# Nanobody design against a transglycosylase SLT domain protein

The target was a bacterial transglycosylase SLT domain-containing protein.

Target sequence: MSGSVKYLHFLHHRYFRDPETDELNRWLVTFAACNAGPAKVTRLRTEAGSMGFDPNTWFRNVELVAAKRIGRETVQYVSNIYKRQRRPCNSGGATC

Starting nanobody, numbered sequentially along the chain: EVQLVESGGGLVQAGGSLRLSCVASGITISDDLLAWYRQPPGNERDWVATIYSYRINYADSVKGRFTVSRDNAKNTLYLQMNSLEPEDTATYYCWDFDNYIWGQGTLVTVSS

The predicted pose of the binder on its target:
């Protein structure tokens, strides 16, 4: 198992386990954290909530705050993974 | 020179209404993440509302009473404040997240 896949699974299991976040969005914020770091993504979710966006929804919510705060690289990274795979990180072949 | 200028503040009795304007010059604000904040006397600035794209978010304390709108042709952000309460007394600021610019503020005083 590659280091990237191990790290992705670590982030998914360790950080983004809120019961209000559905499984798709938990993976989406995990991909964002793989690119930008889990501490930064956590701060972005908190900031999004403080401005009335849903911290448990990536598309059209946390994504917008991320684009403004850290630029579009992470947003495009998550979008490209989602668009290409719909489930870009499975046990057999995820890329991070 | 890039600036935001708020206007429309004043003295109003409780239950009254005011409309605040925030006029931008030197930049175009049509696609920006914009917000209204307020600073009650002796307190920190509090978030009031945010507008970005099709989304408008309000603080719970102002929902149903305040309305944000944007007129791109006039490069202006608005805050319509209805059913004003003494707790709404504050200096109101507009904020442009994209350019990191505050306006100078406009004072709203709501008398009981």
């Amino acid at each position: 198992m590659s280091g990237s896949v191990k790290y992705l699974h670590f982030l998914h299991h360790r950080y983004f386990r809120d019961p209000e976040t559905d499984e798709l969005n938990r993976w989406l914020v995990t991909f964002a954290a793989c690119n930008a770091g889990p501490a930064k993504v956590t701060r972005l979710r908190t900031e999004a909530g403080s401005m009335g966006f849903d911290p448990n929804t990536w598309f059209r919510n946390v994504e917008l705050v991320a684009a403004k705060r850290i630029g579009r690289e992470t947003v495009q990274y998550v979008s490209n993974i989602y668009k290409r795979q719909r489930r870009p990180c499975n046990s057999g072949g995820a890329t991070c | 020179e890039v600036q935001l200028v708020e206007s429309g503040g004043g003295l109003v009795q409780a239950g009254g209404s005011l409309r605040l304007s925030c006029v931008a010059s030197g930049i175009t604000i049509s696609d920006d993440l914009l917000a209204w904040y307020r600073q009650p006397p002796g307190n920190e600035r509090d978030w009031v509302a945010t507008i970005y794209s099709y989304r408008i978010n309000y603080a719970d304390s102002v929902k149903g009473r305040f309305t944000v709108s944007r007129d791109n042709a006039k490069n202006t952000l608005y805050l319509q404040m209805n059913s004003l309460e003494p707790e709404d007394t504050a200096t109101y600021y507009c904020w442009d997240f994209d350019n990191y610019i505050w306006g100078q503020g406009t004072l709203v005083t709501v008398s009981s």

All structures and binding outcomes here were predicted by computation, and none was measured.

## CDR1 and CDR3 around target K68

Round 1 made the swap D32N in CDR1, where the aspartate grazed target K68. With it introduced, predicted affinity fell, and the starting sequence remained the parent. The variant had no reliable placement on the target. Asparagine keeps the size of aspartate but drops its charge, so attraction to the nearby lysine may have mattered.

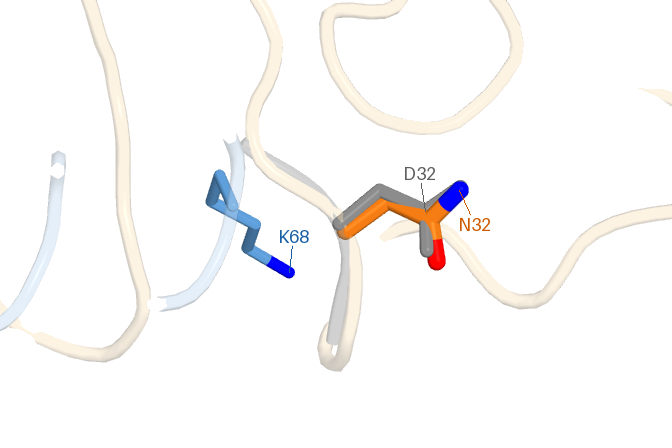
D32N beside target K68, overlaid on the parent pose, with the old side chain gray, the new one orange and target residues blue. Each close-up shows one of several predicted models, with close polar atoms joined by dashes; only those that persist from model to model count as bonds in the text.

Round 2 tried L33G, removing a CDR1 side chain that rested against target K68. It came out probably indistinguishable from the parent sequence in modelled binding and was not kept. Glycine made no lasting contact, and the binder shifted. Its Y37 reached target K68 and its Y52 left K68 to hydrogen-bond with target R60, while Y54 and R55 lost packing. These changes may have cancelled out.

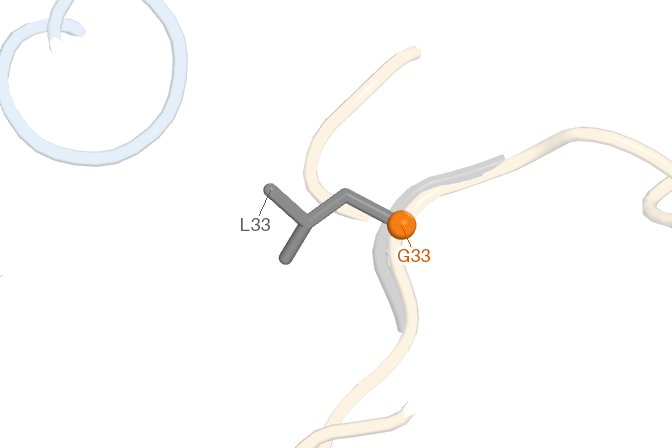
L33G, with the old binder overlaid on the new pose and no target residue near enough to draw.

Round 3 tested F97L in CDR3, where the phenylalanine lay against target M51 and R69. Relative to the parent sequence, this made a better predicted binder, and it was carried forward. Leucine kept those contacts and added target K68, which binder L33 gave up. A smaller, more flexible hydrophobic group probably fitted better between the methionine and the aliphatic stems of the basic residues.

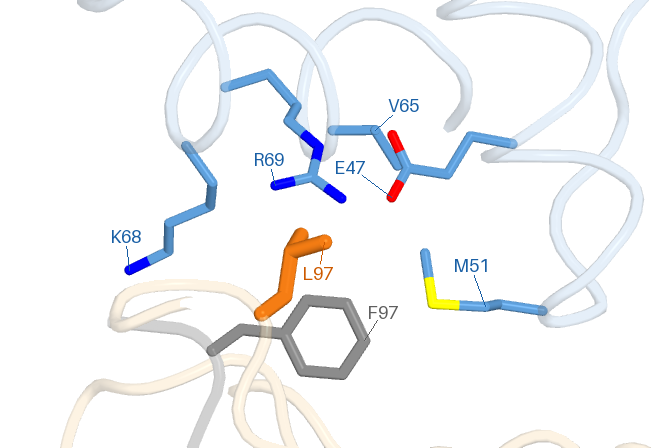
F97L among target E47, M51, V65, K68 and R69.

Round 4 returned to the binder aspartate at the fringe of target K68 with D32Q. Predicted binding was reduced, and the swap was dropped. Glutamine still only brushed K68, although binder L97 gained contact with target E47. Both neutral amides had now fallen short at position 32, which suggested that the negative charge was useful.

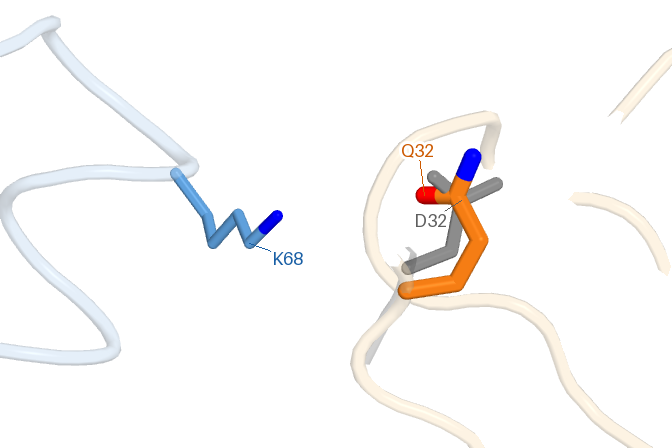
D32Q next to target K68.

Round 5 examined D98N, at a CDR3 aspartate that lay against target K68 and formed a salt bridge with it. Adding this swap was expected to make binding weaker, so D98 stayed. Asparagine still touched the lysine, but the salt bridge was gone. With shape nearly unchanged, the lost charge pairing was the likely cause.

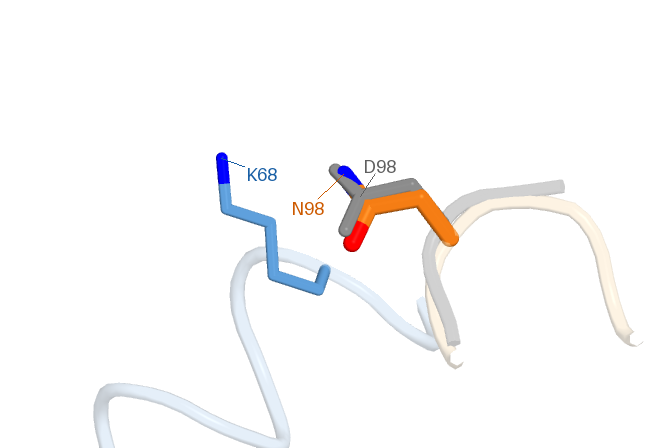
D98N next to target K68.

## CDR2 and the neighboring loops, from target M51 to R69

Round 6 introduced T50K in CDR2. The threonine hydrogen-bonded to the backbone of target M51 and sat against M51 and F53. Engineered into the parent sequence, the swap greatly loosened predicted binding and was discarded. No dependable pose emerged. A long, charged lysine probably could neither fit this partly hydrophobic spot nor reproduce the short hydroxyl's bond.

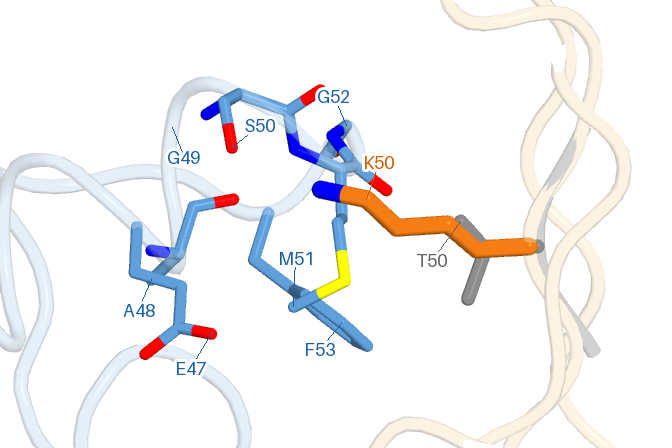
T50K overlaid on the parent pose, near target E47, M51, G52 and F53.

Round 7 combined R55S/L97V/D98S. Binder R55 lay on target F53 and hydrogen-bonded to the R60 backbone, L97 touched target M51, K68 and R69, and D98 paired with K68. With these swaps, predicted affinity fell steeply, and the parent stood. The variant could not be placed with confidence. Losing the D98 charge probably contributed, given round 5, but all three side chains had shortened at once.

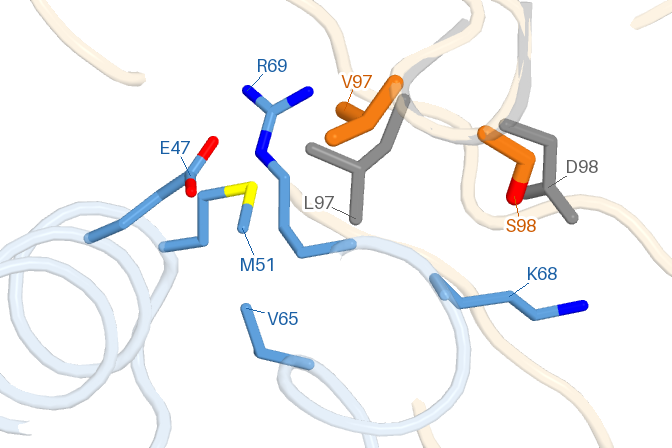
L97V and D98S overlaid on the parent pose, near target M51, K68 and R69.

Round 8 paired Y52I/L97I. The CDR2 tyrosine contacted target L64 and K68, and the leucine met target M51, K68 and R69. Modelled binding was probably far looser than the parent's, and neither swap was retained. The complex had no trustworthy arrangement. Isoleucine branches next to the backbone and may have fitted poorly at either site, despite being hydrophobic.

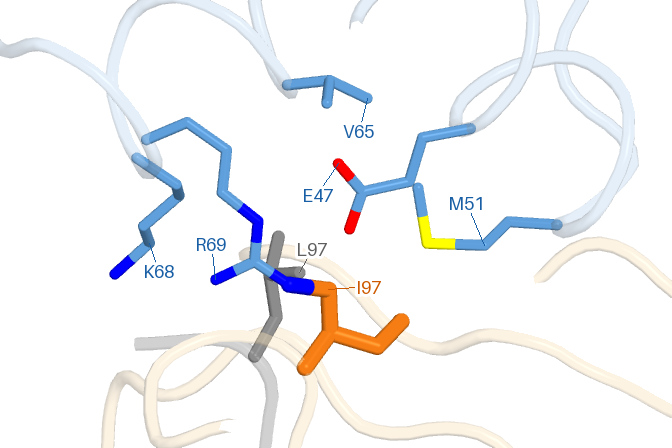
L97I among target E47, M51, V65, K68 and R69.

Round 9 made R55G/N57G in CDR2. The arginine engaged target F53 and the R60 backbone, while the asparagine hydrogen-bonded to the target M51 backbone and touched G52. Relative to the parent, this gave a much poorer predicted binder, which was set aside. No convincing binding mode remained. The glycines removed side chains that gripped the target's loops and may also have made CDR2 too flexible.

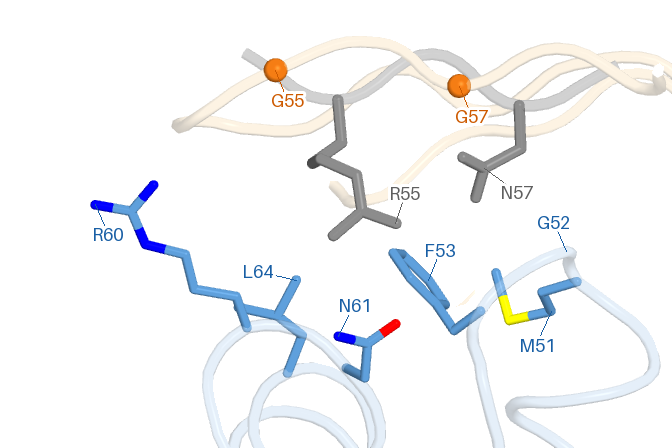
R55G and N57G facing target M51, G52, F53, R60 and N61.

Round 10 brought D31S/Y52W/Y100F. The backbone of binder D31 hydrogen-bonded to target K68, Y52 contacted target L64 and K68, and Y100 lay along target R69 and hydrogen-bonded to it. Predicted binding was sharply reduced, leaving the parent in place. The pose was too uncertain to read. Tryptophan's bulk, the missing acid or the missing hydroxyl could each have contributed.

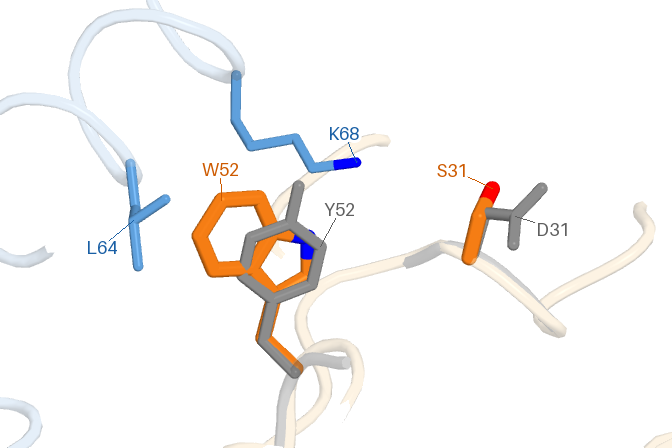
Y52W and D31S overlaid on the parent pose, near target L64 and K68.

Round 11 tried L33F/N57Y. In this parent, L33 sat against target M51 and F53, and N57 touched target G52 and bonded to the M51 backbone. Adding the pair was expected to make binding much weaker, and it was not adopted. No reliable complex was found. Either ring may have crowded its site, and tyrosine was unlikely to preserve the asparagine's hydrogen bond.

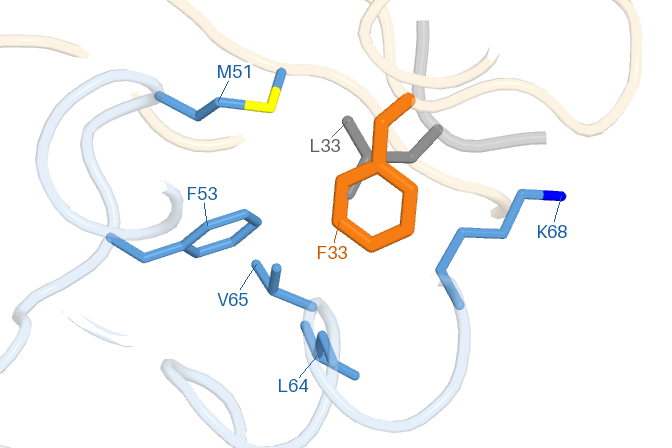
L33F among target M51, F53, L64, V65 and K68.

Round 12 tested D31T/Y52T/L97G. The old residues supplied, respectively, a backbone bond to target K68, contact with L64 and K68, and contact with M51, K68 and R69. Engineered into the parent, the swaps loosened predicted binding severely and were dropped. The variant found no well-defined position. Removing so much side-chain surface plausibly hurt, though no single swap could be blamed.

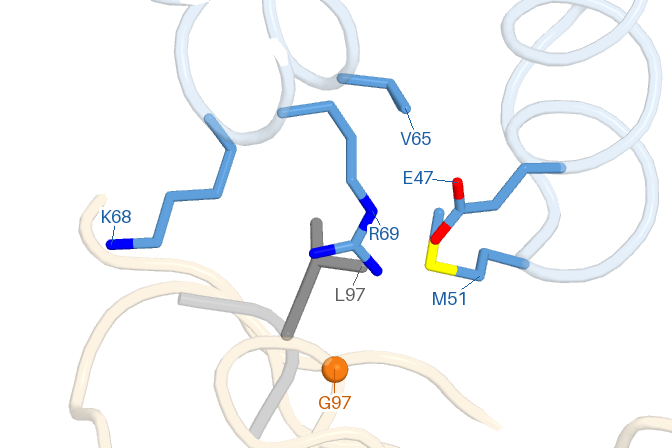
L97G among target E47, M51, V65, K68 and R69.

## The loops facing target R60, L64 and R69

Round 13 made Y52L/Y54D in CDR2. Y52 contacted target L64 and K68, while Y54 leaned on target R60 and hydrogen-bonded to it. With both introduced, predicted affinity rose, and the variant became the parent sequence. L52 kept only the L64 contact, and D54 had no persistent partner, so the contacts did not explain the gain. Leucine may have matched L64 better, or the acid may have complemented the basic surface from a distance.

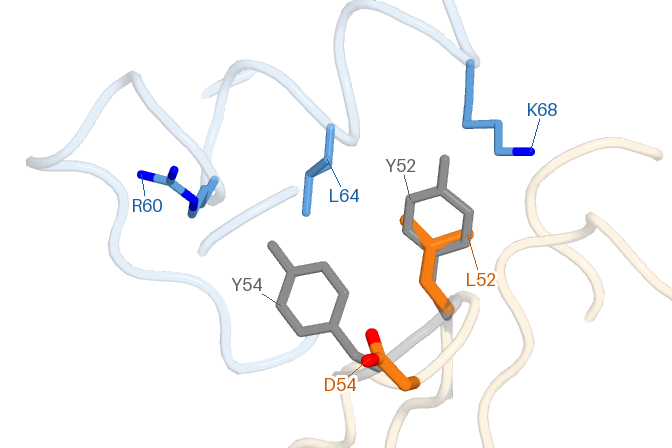
Y52L and Y54D near target R60, L64 and K68.

Round 14 paired L97D/Y100S in CDR3. L97 touched target E47, M51, K68 and R69, with a backbone hydrogen bond to R69, and Y100 also rested on R69. Modelled binding was probably indistinguishable from the parent's, so the parent was kept. D97 formed a salt bridge with R69, S100 made no steady contact, and binder L52 took over from L33 against target F53. The charge pair may have offset the lost packing.

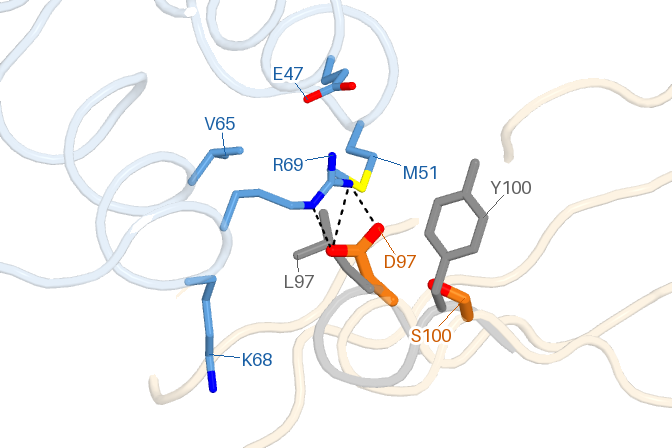
L97D and Y100S near target E47, M51, K68 and R69.

Round 15 tried L52D/L97F, replacing the binder leucine on target L64 and the one among target E47, M51, K68 and R69. Relative to the parent, this made a far poorer predicted binder and was rejected. No credible pose resulted. An acid against hydrophobic L64 was probably costly, and phenylalanine at 97 had already trailed leucine in round 3.

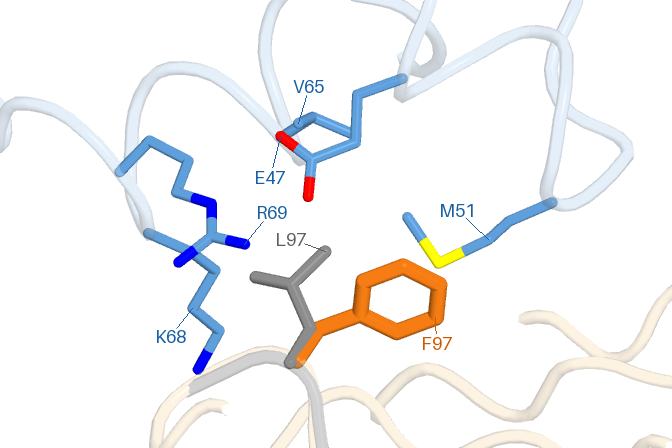
L97F overlaid on the parent pose, near target E47, M51, K68 and R69.

Round 16 combined L52Y/D54G/L97F, changing the same two leucines along with D54, which had no regular target contact. Predicted binding was greatly reduced, and the swaps were not kept. Y52 touched target L64 and K68, G54 had no partner, and F97 retained the leucine's contacts except K68. The contacts alone hardly explained so large a drop, but the variant had undone both earlier gains.

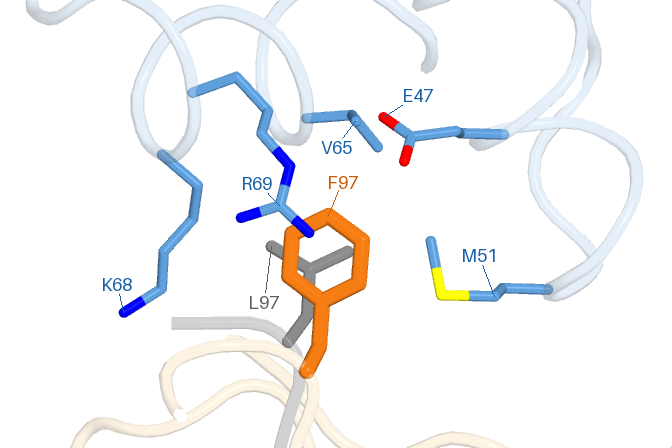
L97F among target E47, M51, V65, K68 and R69.

Round 17 tested R55M/N57I/W95L. R55 lay on target F53 and hydrogen-bonded to N61 and the R60 backbone. N57 bonded to the target M51 backbone and touched G52, and W95 in CDR3 skimmed target M51 and R69. Adding these swaps was expected to make binding far weaker, so the parent remained. The binder had no settled pose. Hydrophobic side chains at 55 and 57 could not supply the same hydrogen bonds, a likely cost alongside any from losing the tryptophan.

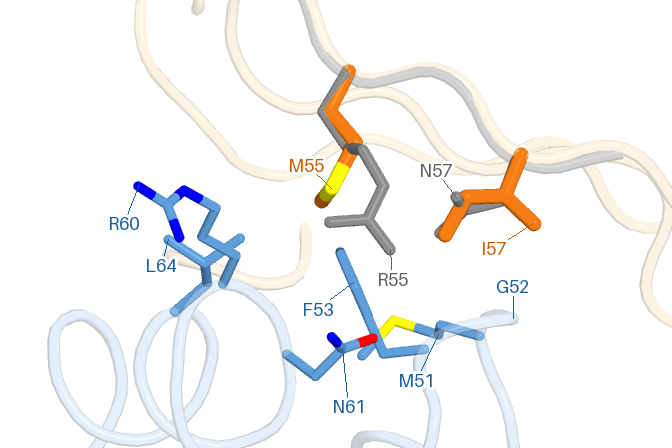
R55M and N57I overlaid on the parent pose, near target M51, G52, F53, R60 and N61.

Round 18 made L33M/D54E/Y100D. Binder L33 contacted target M51 and F53, D54 had no stable partner, and Y100 rested on target R69. Engineered into the parent, the swaps tightened predicted binding and were kept. M33 held M51 and F53 and also reached target L64, V65 and K68, while neither E54 nor D100 made a lasting contact. Flexible methionine probably filled this hydrophobic patch more fully, although the added negative charge may also have helped.

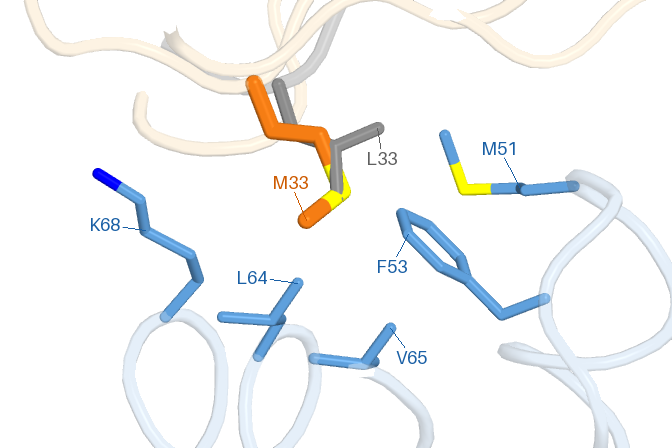
L33M among target M51, F53, L64, V65 and K68.

## The interface as a whole

The best design came from round 18 and differed from the start by L33M/Y52L/Y54E/F97L/Y100D. It was predicted to bind far better than the starting nanobody, with moderate confidence in the modelled interface.

Final sequence: EVQLVESGGGLVQAGGSLRLSCVASGITISDDMLAWYRQPPGNERDWVATILSERINYADSVKGRFTVSRDNAKNTLYLQMNSLEPEDTATYYCWDLDNDIWGQGTLVTVSS

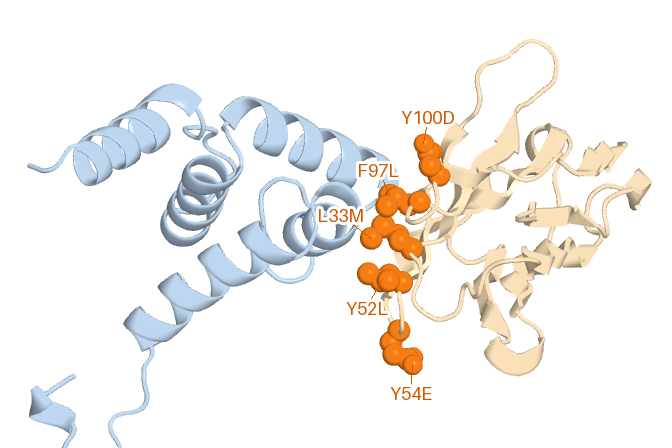
The final complex, with the target pale blue, the binder pale orange and side chains that differ from the start as orange spheres.

The predictions favored flexible aliphatic side chains over the target's hydrophobic patch: methionine at binder 33 among M51, F53, L64 and V65, leucine at 52 on L64, and leucine at 97 between M51, K68 and R69. Only the last preference was isolated by a single swap, and an aspartate paired with R69 was tolerated there alongside Y100S. Binder W47 and W95 also covered target M51.

Around the basic residues, the predictions favored acids. Binder D98 held the salt bridge to target K68, D32 outperformed both amides, and D31 bonded to K68 through its backbone. Acids at 54 and 100 accompanied gains without steady contacts. Along the target's loops, the modelled interface relied on hydrogen bonds from binder T50 to the M51 backbone, N57 to the M51 and G52 backbone, and R55 to N61 and the R60 backbone.

The predictions argued against neutralizing D32 or D98, placing lysine at 50, or restoring phenylalanine at 97. On the weaker evidence of combined swaps, they also disfavored replacing R55 or N57, an aromatic ring at 33, tryptophan or aspartate at 52, and beta-branched residues at 52 or 97.